The target is the RNA polymerase sigma factor SigZ from Hymenobacteraceae.

Target sequence: MAPSSPNCTNNSSCSPSPTTAAHDPCTEAAMVFLSYEKALLGFIKNRVANTADAEDLSQQVLLKVHRHCETLPNVKNVRAWLYEISRHVVTDFYRKEKHTSPLLEETDVVDITEENPFHSLEACILPLLNLIPKKYAEPLRLSDLEGIPQQEIANQLGLSLSGAKSRIQRGREKLKAVFLECCHLELDRKGRLVSAEIRPDCSALQNC

Starting binder sequence: GMTKEERQRLFLEYILGKIEIIMMDSKQLYKTVDFYIDLTREARREGNEEALSAYTELLGEAAEKLEIAMEEEERRNQ

Predicted complex (target, then binder):
């Protein structure tokens, strides 16, 4: 379903223009849906195997967005709102069809009573840093462990400010990659890390 | 000033919090988005506006990362 353009009356330049209907929430809601349409369809297809059904459900999302368009000015996060609607439409599809979702969650109840979920990793911080190249590990340690301002790090290491910032960000990315490779992570229902344990096959960190 | 132990804890929270958001595998991101949708529905049902606002922001962040992961997977499959 394509949005109608309010400015197609003047000439050969018939493209969507935001300047004439910016305050109409229903026109805006349709335009917002269209900007996310591909992503929302992908979200639906992850849960609904039949392509024709998934496309029909995407159209039902558009109808719900339009039906609730007067809510849009009060929506604090439009992306979140669209995904909530999309999940609701999929849930209704399975309830009416009595189909089992291919993505049924296996429920793991994770005890989050631990006060500090990072406690088991504190002894491993320096060994983890040793797993990434020193040119990234050194500025990362200075910035994130020692709290030295990035300009001062640049001065100490003979880098421009942008060079120091780039190495620090790259160091964080490399540390995350090592972390994901070497550690088993458990997340709670809020997506927060509950525990992180070194995998048995990551021999570099076994002596932490 | 902060102690060395407090700084190490904040560093771990920063890095590991980013892992929650930046897990590039769309399979896990679909689950994270569902998780936050459930939390927003519970907060809304309970009338807990502070929790609703916080979970709504986390949902938006997770959904944005999911979109990036889906685009990257689509590119790899072409």
């Amino acid at each position: 379903m394509a949005p109608s353009s309010p400015n197609c009356t003047n000439n050969s330049s018939c493209s969507p223009s935001p300047t004439t209907a910016a305050h109409d929430p229903c026109t805006e809601a349709a335009m917002v849906f269209l900007s996310y349409e591909k992503a929302l369809l992908g979200f639906i297809k992850n849960r609904v195997a039949n392509t024709a059904d998934a496309e029909d459900l995407s159209q039902q999302v558009l109808l719900k967005v339009h039906r609730h368009c007067e809510t849009l000015p009060n929506v604090k996060n439009v992306r979140a709102w669209l995904y909530e609607i999309s999940r609701h439409v999929v849930t209704d599809f399975y309830r009416k069809e009595k189909h089992t979702s291919p993505l049924l969650e296996e429920t793991d109840v994770v005890d989050i009573t631990e006060e500090n979920p990072f406690h088991s990793l504190e002894a491993c911080i320096l060994p983890l840093l040793n797993l990434i190249p020193k040119k990234y590990a050194e500025p990362l340690r200075l910035s994130d462990l020692e709290g030295i301002p990035q300009q001062e790090i640049a001065n100490q290491l003979g880098l421009s400010l942008s060079g120091a910032k780039s190495r620090i960000q790259r160091g964080r990315e490399k540390l995350k990659a090592v972390f994901l490779e070497c550690c088993h992570l458990e997340l709670d229902r809020k997506g927060r890390l509950v525990s992180a344990e070194i995998r048995p096959d990551c021999s570099a960190l076994q002596n932490c | 000033g902060m102690t060395k132990e407090e700084r190490q804890r904040l560093f771990l929270e920063y890095i590991l919090g980013k892992i929650e958001i930046i897990m590039m595998d769309s399979k896990q991101l679909y689950k994270t988005v569902d998780f936050y949708i459930d939390l927003t529905r519970e907060a809304r049902r309970e009338g807990n506006e502070e929790a609703l606002s916080a979970y709504t922001e986390l949902l938006g962040e997770a959904a944005e990362k999911l979109e990036i992961a889906m685009e990257e997977e689509e590119r790899r499959n072409q």

All structures and outcomes here are predicted by a structural model and, though plausible, have not been checked by experiment.

Q: The template is the best design so far, initially the starting binder. How does F35N compare with it?

A: It ranks about the same and is not kept. The binder's Phe35, in helix 2, lies against the target's Arg189 and Lys190, whereas asparagine finds no lasting partner. Binder Thr40 and Thr56 also lose contacts, so these interactions appear dispensable.

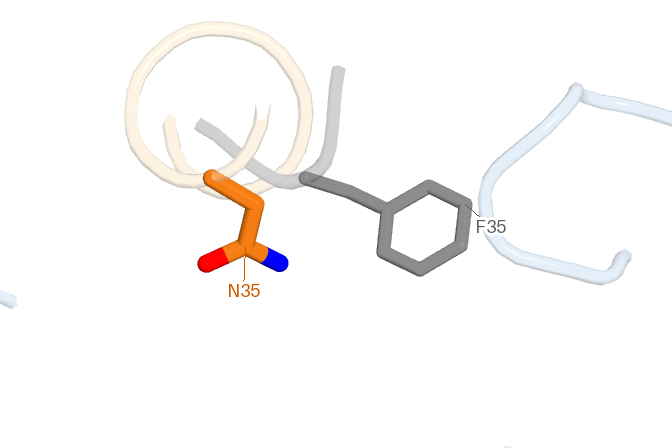
F35N, with the old side chain gray and the new one orange; target residues, blue in the close-ups, are too distant to appear here. Each close-up shows one of several predicted models, with close polar atoms joined by dashes; only those that persist from model to model count as bonds in the text.

Q: What does Q8V/D38E do?

A: The pair ranks worse and is dropped. In helix 1, valine loses the contact Gln8 makes with target Ile125. In helix 2, the longer Glu38 keeps Asp38's salt bridge to target Arg87. The binder also sits differently, and either change could be responsible.

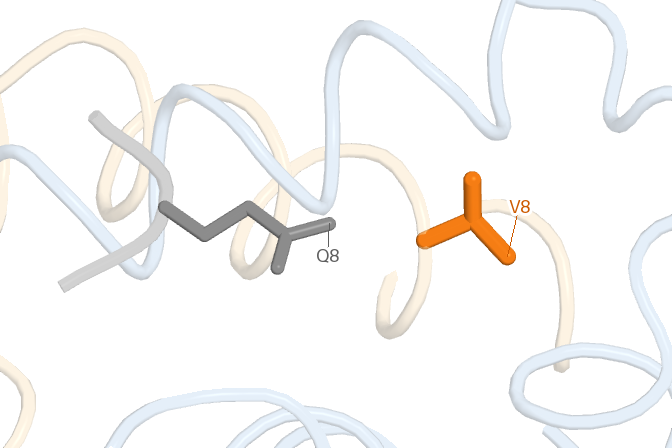
Q8V, with no target residue near enough to draw.

Q: How does A63Q fare?

A: Far worse, so alanine stays. Ala63 in helix 3 nestles against the target's Arg79 and Tyr83, and with glutamine the binder has no reliable placement. The helices probably approach too closely here for a long side chain.

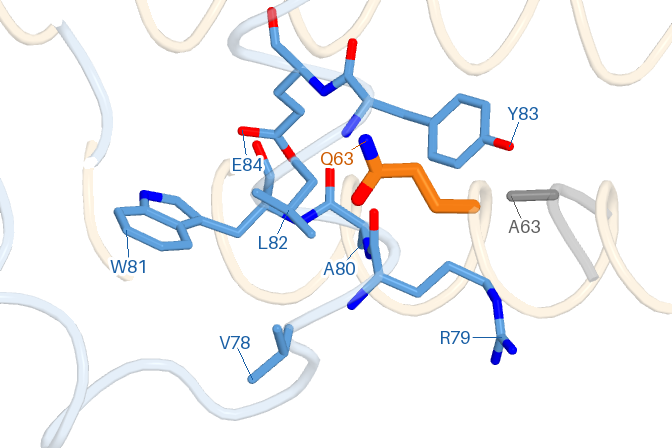
A63Q beside target residues including Arg79, Ala80 and Tyr83.

Q: What comes of Y30R/I37T?

A: This variant ranks far worse and is discarded. In helix 2, Tyr30 rests on target Phe43 and Asn46, and Ile37 on target Glu84 and Arg87. The variant cannot be placed with confidence. Arginine may be repelled by the target's nearby Arg47, and threonine offers less nonpolar surface, but their effects cannot be separated.

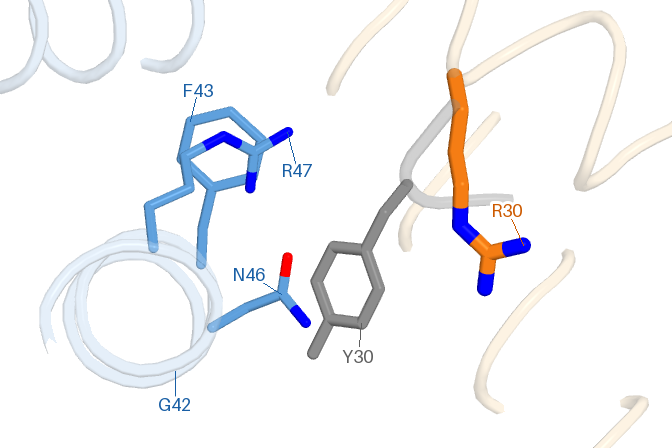
Y30R with target Gly42, Phe43, Asn46 and Arg47.

Q: Where does E20G rank?

A: It ranks better and becomes the template. Glu20 in helix 1 only grazes target Gly191 and Arg192, while glycine sits lightly against target Lys176. The binder shifts: its Lys18, Ile19 and Ile21 gain contacts with target Asp144, Leu175 and Lys176, respectively, as its Arg7 leaves target residues 145–147. Removing a poorly suited glutamate may let the helix resettle.

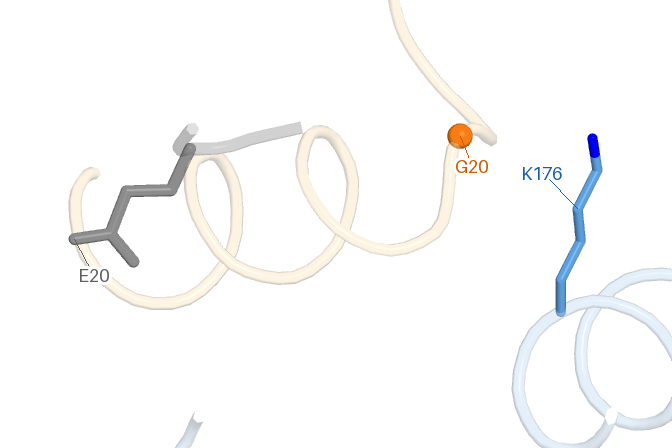
E20G next to target Lys176.

Q: What is the effect of Y30F?

A: The ranking is essentially level, and the template stays. Without the hydroxyl, the binder loses a hydrogen bond to the backbone of target Gly42, but the ring still lies on target Phe43 and Asn46. That bond seems to add little.

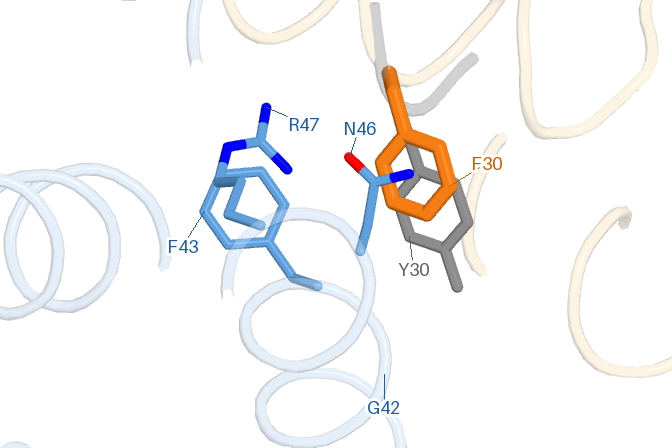
Y30F with target Gly42, Phe43, Asn46 and Arg47.

Q: How does D25Y compare?

A: It ranks worse and is set aside. Asp25, in the loop after helix 1, brushes target Arg192, while tyrosine has no steady partner. The binder moves, its Met23 loses packing and a backbone hydrogen bond with target Gly191, and its Tyr30 loses the bond to target Gly42. The bulky ring may disturb the loop.

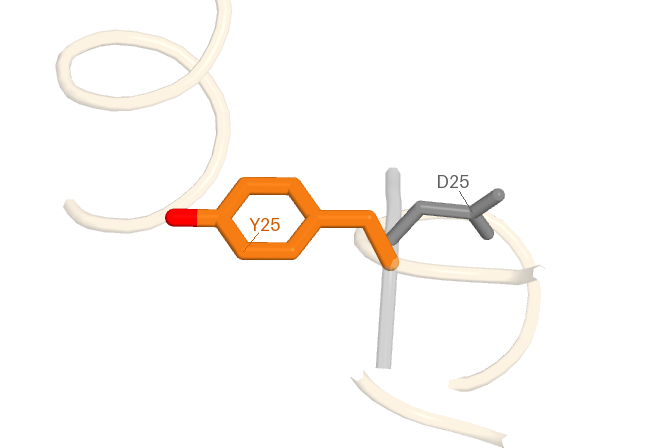
D25Y, with no target residue in drawing range.

Q: What happens with K18M/L59M?

A: The result ranks worse, and neither change is kept. Methionine cannot form the salt bridge from Lys18 in helix 1 to target Asp144, though it removes a positive charge near target Arg172. In helix 3, Met59 retains Leu59's contact with target Ala80 but not Glu84. The binder shifts, and its Ile19 and Ile21 lose contacts too, leaving several possible causes.

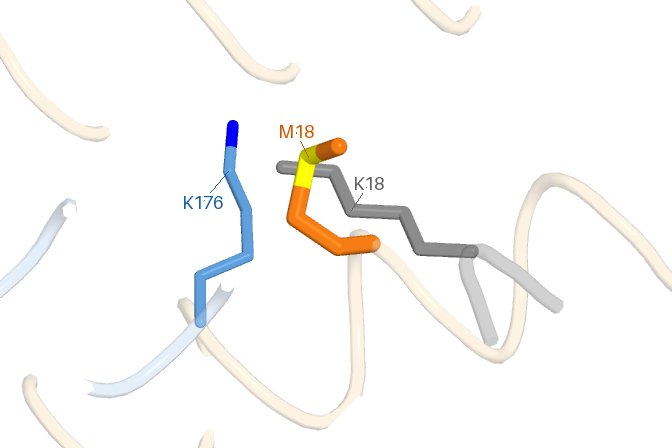
K18M near target Lys176.

Q: How does F11I/I37L turn out?

A: About even, so the template stands. In helix 1, isoleucine gives up Phe11's contact with target Leu145. Leu37 reaches target Phe43, Tyr83 and Glu84 as well as Arg87, while binder Asp34 loses its salt bridge to that arginine. Gains and losses may cancel.

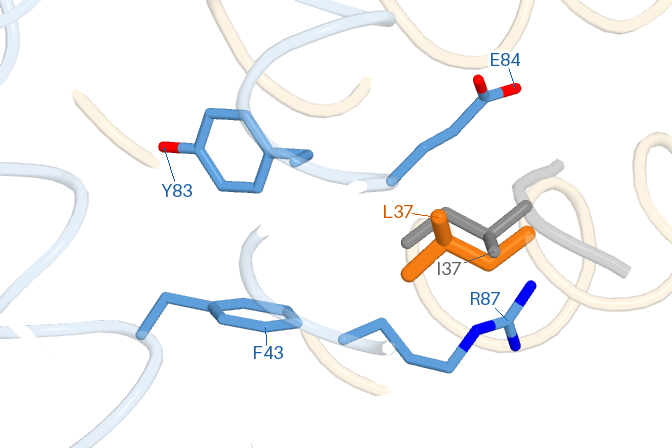
I37L among target Phe43, Tyr83, Glu84 and Arg87.

Q: What does I19Q do?

A: It leaves the ranking much as it was and is not adopted. Ile19 in helix 1 presses against target Arg172, Leu175 and Lys176, while polar glutamine only skims the two basic residues. As the binder shifts, its Phe11 meets target Asp144 and its Ile37 meets target Glu84, perhaps compensating.

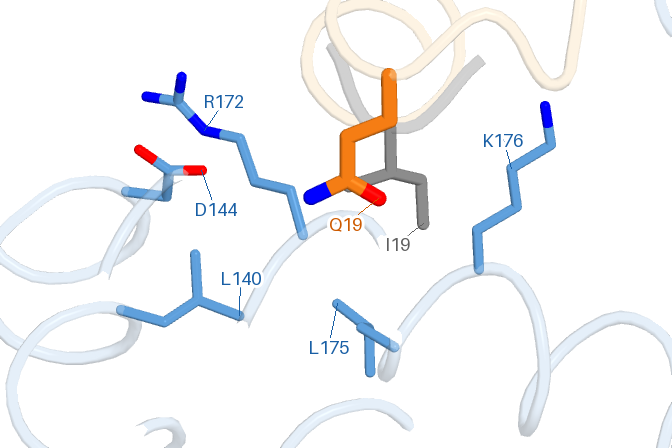
I19Q with target residues including Arg172, Leu175 and Lys176.

Q: How does R9Q/A54I fare?

A: It ranks alongside the template, which remains. In helix 1, Arg9's contact with target Phe118 gives way to a faint one between glutamine and target Leu193. In helix 3, the larger Ile54 rests on target Glu146, which alanine hardly reaches. This may be an even trade.

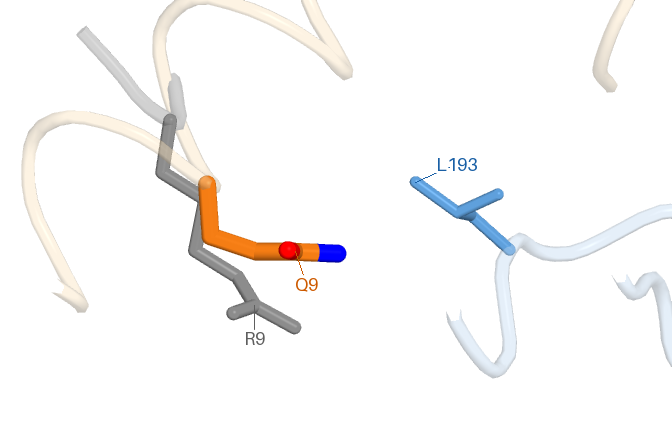
R9Q near target Leu193.

Q: What about Y30F/E49K?

A: The ranking hardly moves, and the pair is left behind. Phe30 again keeps the ring contacts without the hydroxyl's bond. Position 49 in helix 3 has no steady target partner with either charge, which may explain its tolerance. Binder Gln28 picks up target Arg192 without evident benefit.

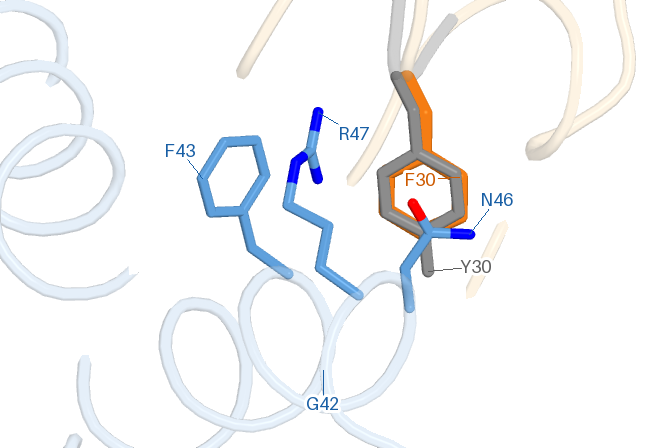
Y30F beside target Gly42, Phe43, Asn46 and Arg47.

Q: Where does L59P/A63G rank?

A: Far worse than the template, which stays. Leu59 normally covers target Ala80 and Glu84, and Ala63 meets target Arg79 and Tyr83, but the variant has no dependable pose. Proline interrupts helical hydrogen bonding and glycine loosens the backbone, so either could undermine helix 3 while removing packing.

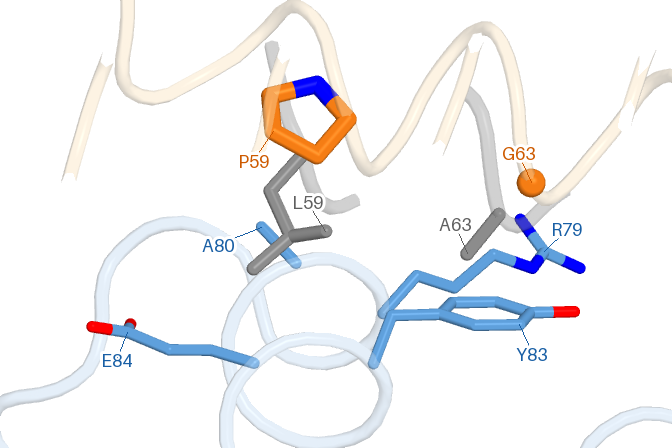
L59P/A63G facing target Arg79, Ala80, Tyr83 and Glu84.

Q: What is the effect of D25N?

A: It ranks about the same and is not retained. Asparagine brushes target Arg192 just as aspartate does, and binder Ile37 gains contact with target Glu84. Set beside D25Y, this suggests that size or shape matters more than charge in this loop.

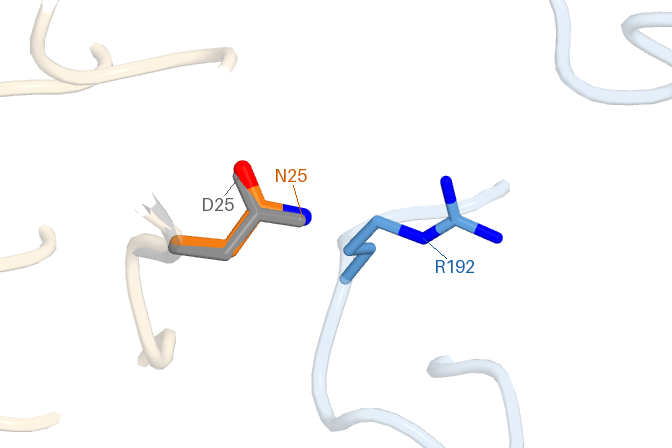
D25N next to target Arg192.

Q: How does Y30N/G60D compare?

A: The pair comes out level and is not carried forward. Asn30 exchanges contacts with target Gly42 and Phe43 for hydrogen bonds to target Arg47. In helix 3, Asp60 forms a salt bridge with target Arg79, which glycine scarcely touches. However, binder Glu57 loses its hydrogen bond to target Asn77, and binder Glu67 its packing on that same arginine. The new interactions may simply replace old ones.

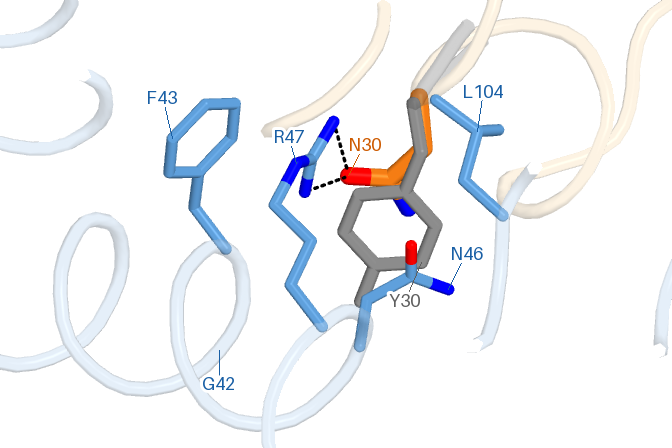
Y30N with target residues including Phe43, Asn46 and Arg47.

Q: What comes of I15A/R44N?

A: It ranks worse and is dropped. Both shorter side chains lose touch with the target: Ile15 in helix 1 lies on target Asp144 and Leu145, and Arg44 in helix 2 forms a salt bridge with target Glu84. Binder Ile19 also leaves target Leu175. Lost packing, lost charge pairing or both could be the cause.

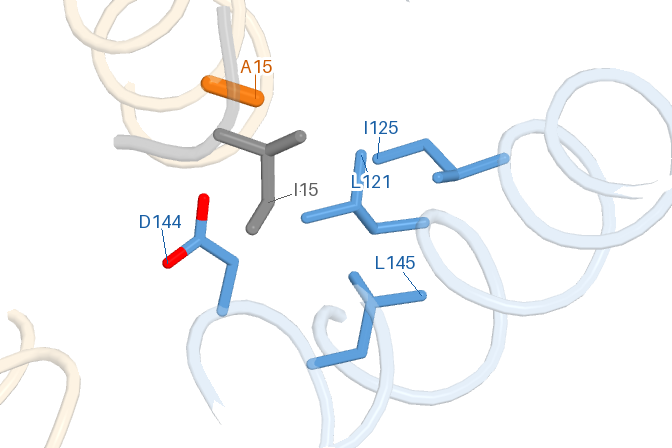
I15A with target Leu121, Ile125, Asp144 and Leu145.

Q: How does Y14F/Y30F turn out?

A: This pair ranks better and is the new template. Phe30 stays on target Phe43 and Asn46, and its backbone now hydrogen-bonds to target Arg47. Binder Ile21, Ile37 and Glu57 gain contacts with target Leu185, Glu84 and Pro149, respectively. Since Y30F alone is neutral, Y14F probably contributes, by itself or in combination. Neither ring at position 14 in helix 1 touches the target steadily here, so direct contacts do not explain how.

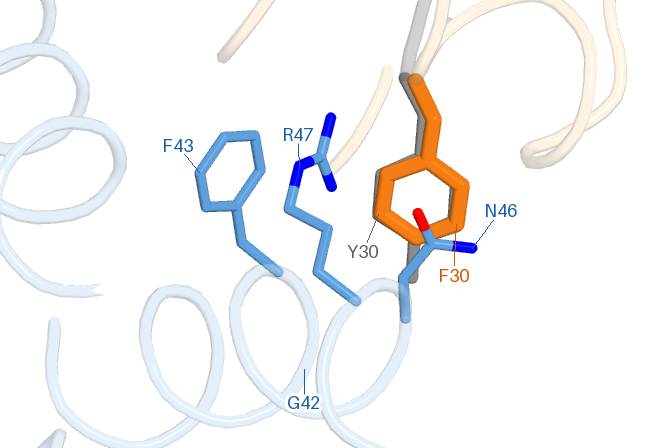
Y30F against target Gly42, Phe43, Asn46 and Arg47.

Q: What does G20M/I22G do?

A: It ranks better, and both changes are kept. Gly20's backbone hydrogen bond to target Lys176 gives way to methionine packing on target Leu187 and Leu193. Gly22, also in helix 1, surrenders Ile22's contact with the latter. The binder shifts, bringing its Arg7 onto target residues 144–146, while its Ile15 leaves target Leu145 and its Lys18 leaves target Asp144. Flexible, nonpolar methionine plausibly suits the leucines, with glycine perhaps making room, but neither change is tested alone.

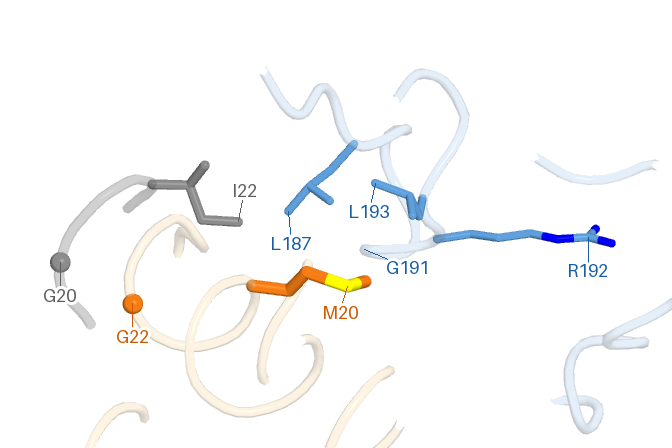
G20M/I22G with target Leu187, Gly191, Arg192 and Leu193.

The best design overall carries Y14F/E20M/I22G/Y30F. It ranks far better than the start and has a confidently predicted interface.

Final binder sequence: GMTKEERQRLFLEFILGKIMIGMMDSKQLFKTVDFYIDLTREARREGNEEALSAYTELLGEAAEKLEIAMEEEERRNQ

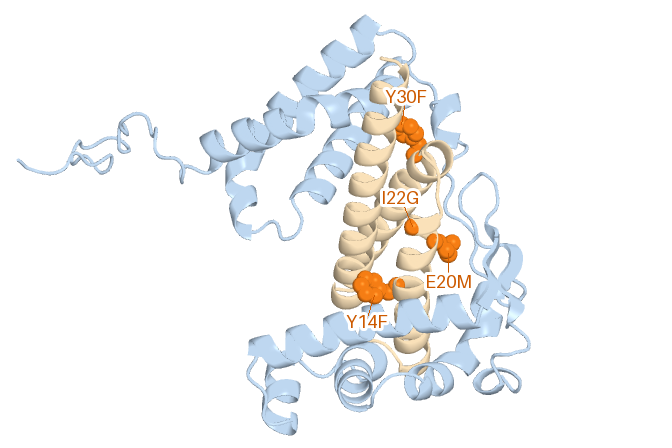
The final complex, with the target pale blue, the binder pale orange and side chains that differ from the start as orange spheres.

The predictions favor a largely nonpolar face on binder helix 1. Phe11, Leu12, Ile15, Leu16 and Ile19 cover a target surface including Phe118, Ile125, Leu175 and Phe179, although positions 11 and 19 show some tolerance. Binder Phe14 ends up against target Arg172, and Met20, paired with Gly22, reaches target Leu187 and Leu193.

On helices 2 and 3, the favored design matches charges: binder Asp34 with target Arg47 and Arg87, Asp38 with Arg87, Arg44 with Glu84, Glu64 and Glu67 with Arg79, and Glu74 with Lys38. Among these, the binder packs with phenylalanine at 30, a branched nonpolar residue at 37, leucine at 59 and a small alanine at 63.

The predictions argue against glutamine at binder position 63, a bulky ring at 25 and glutamate at 20. They also disfavor helix breakers at 59 and 63 together, arginine at 30 with threonine at 37, and shortening 15 and 44 at once.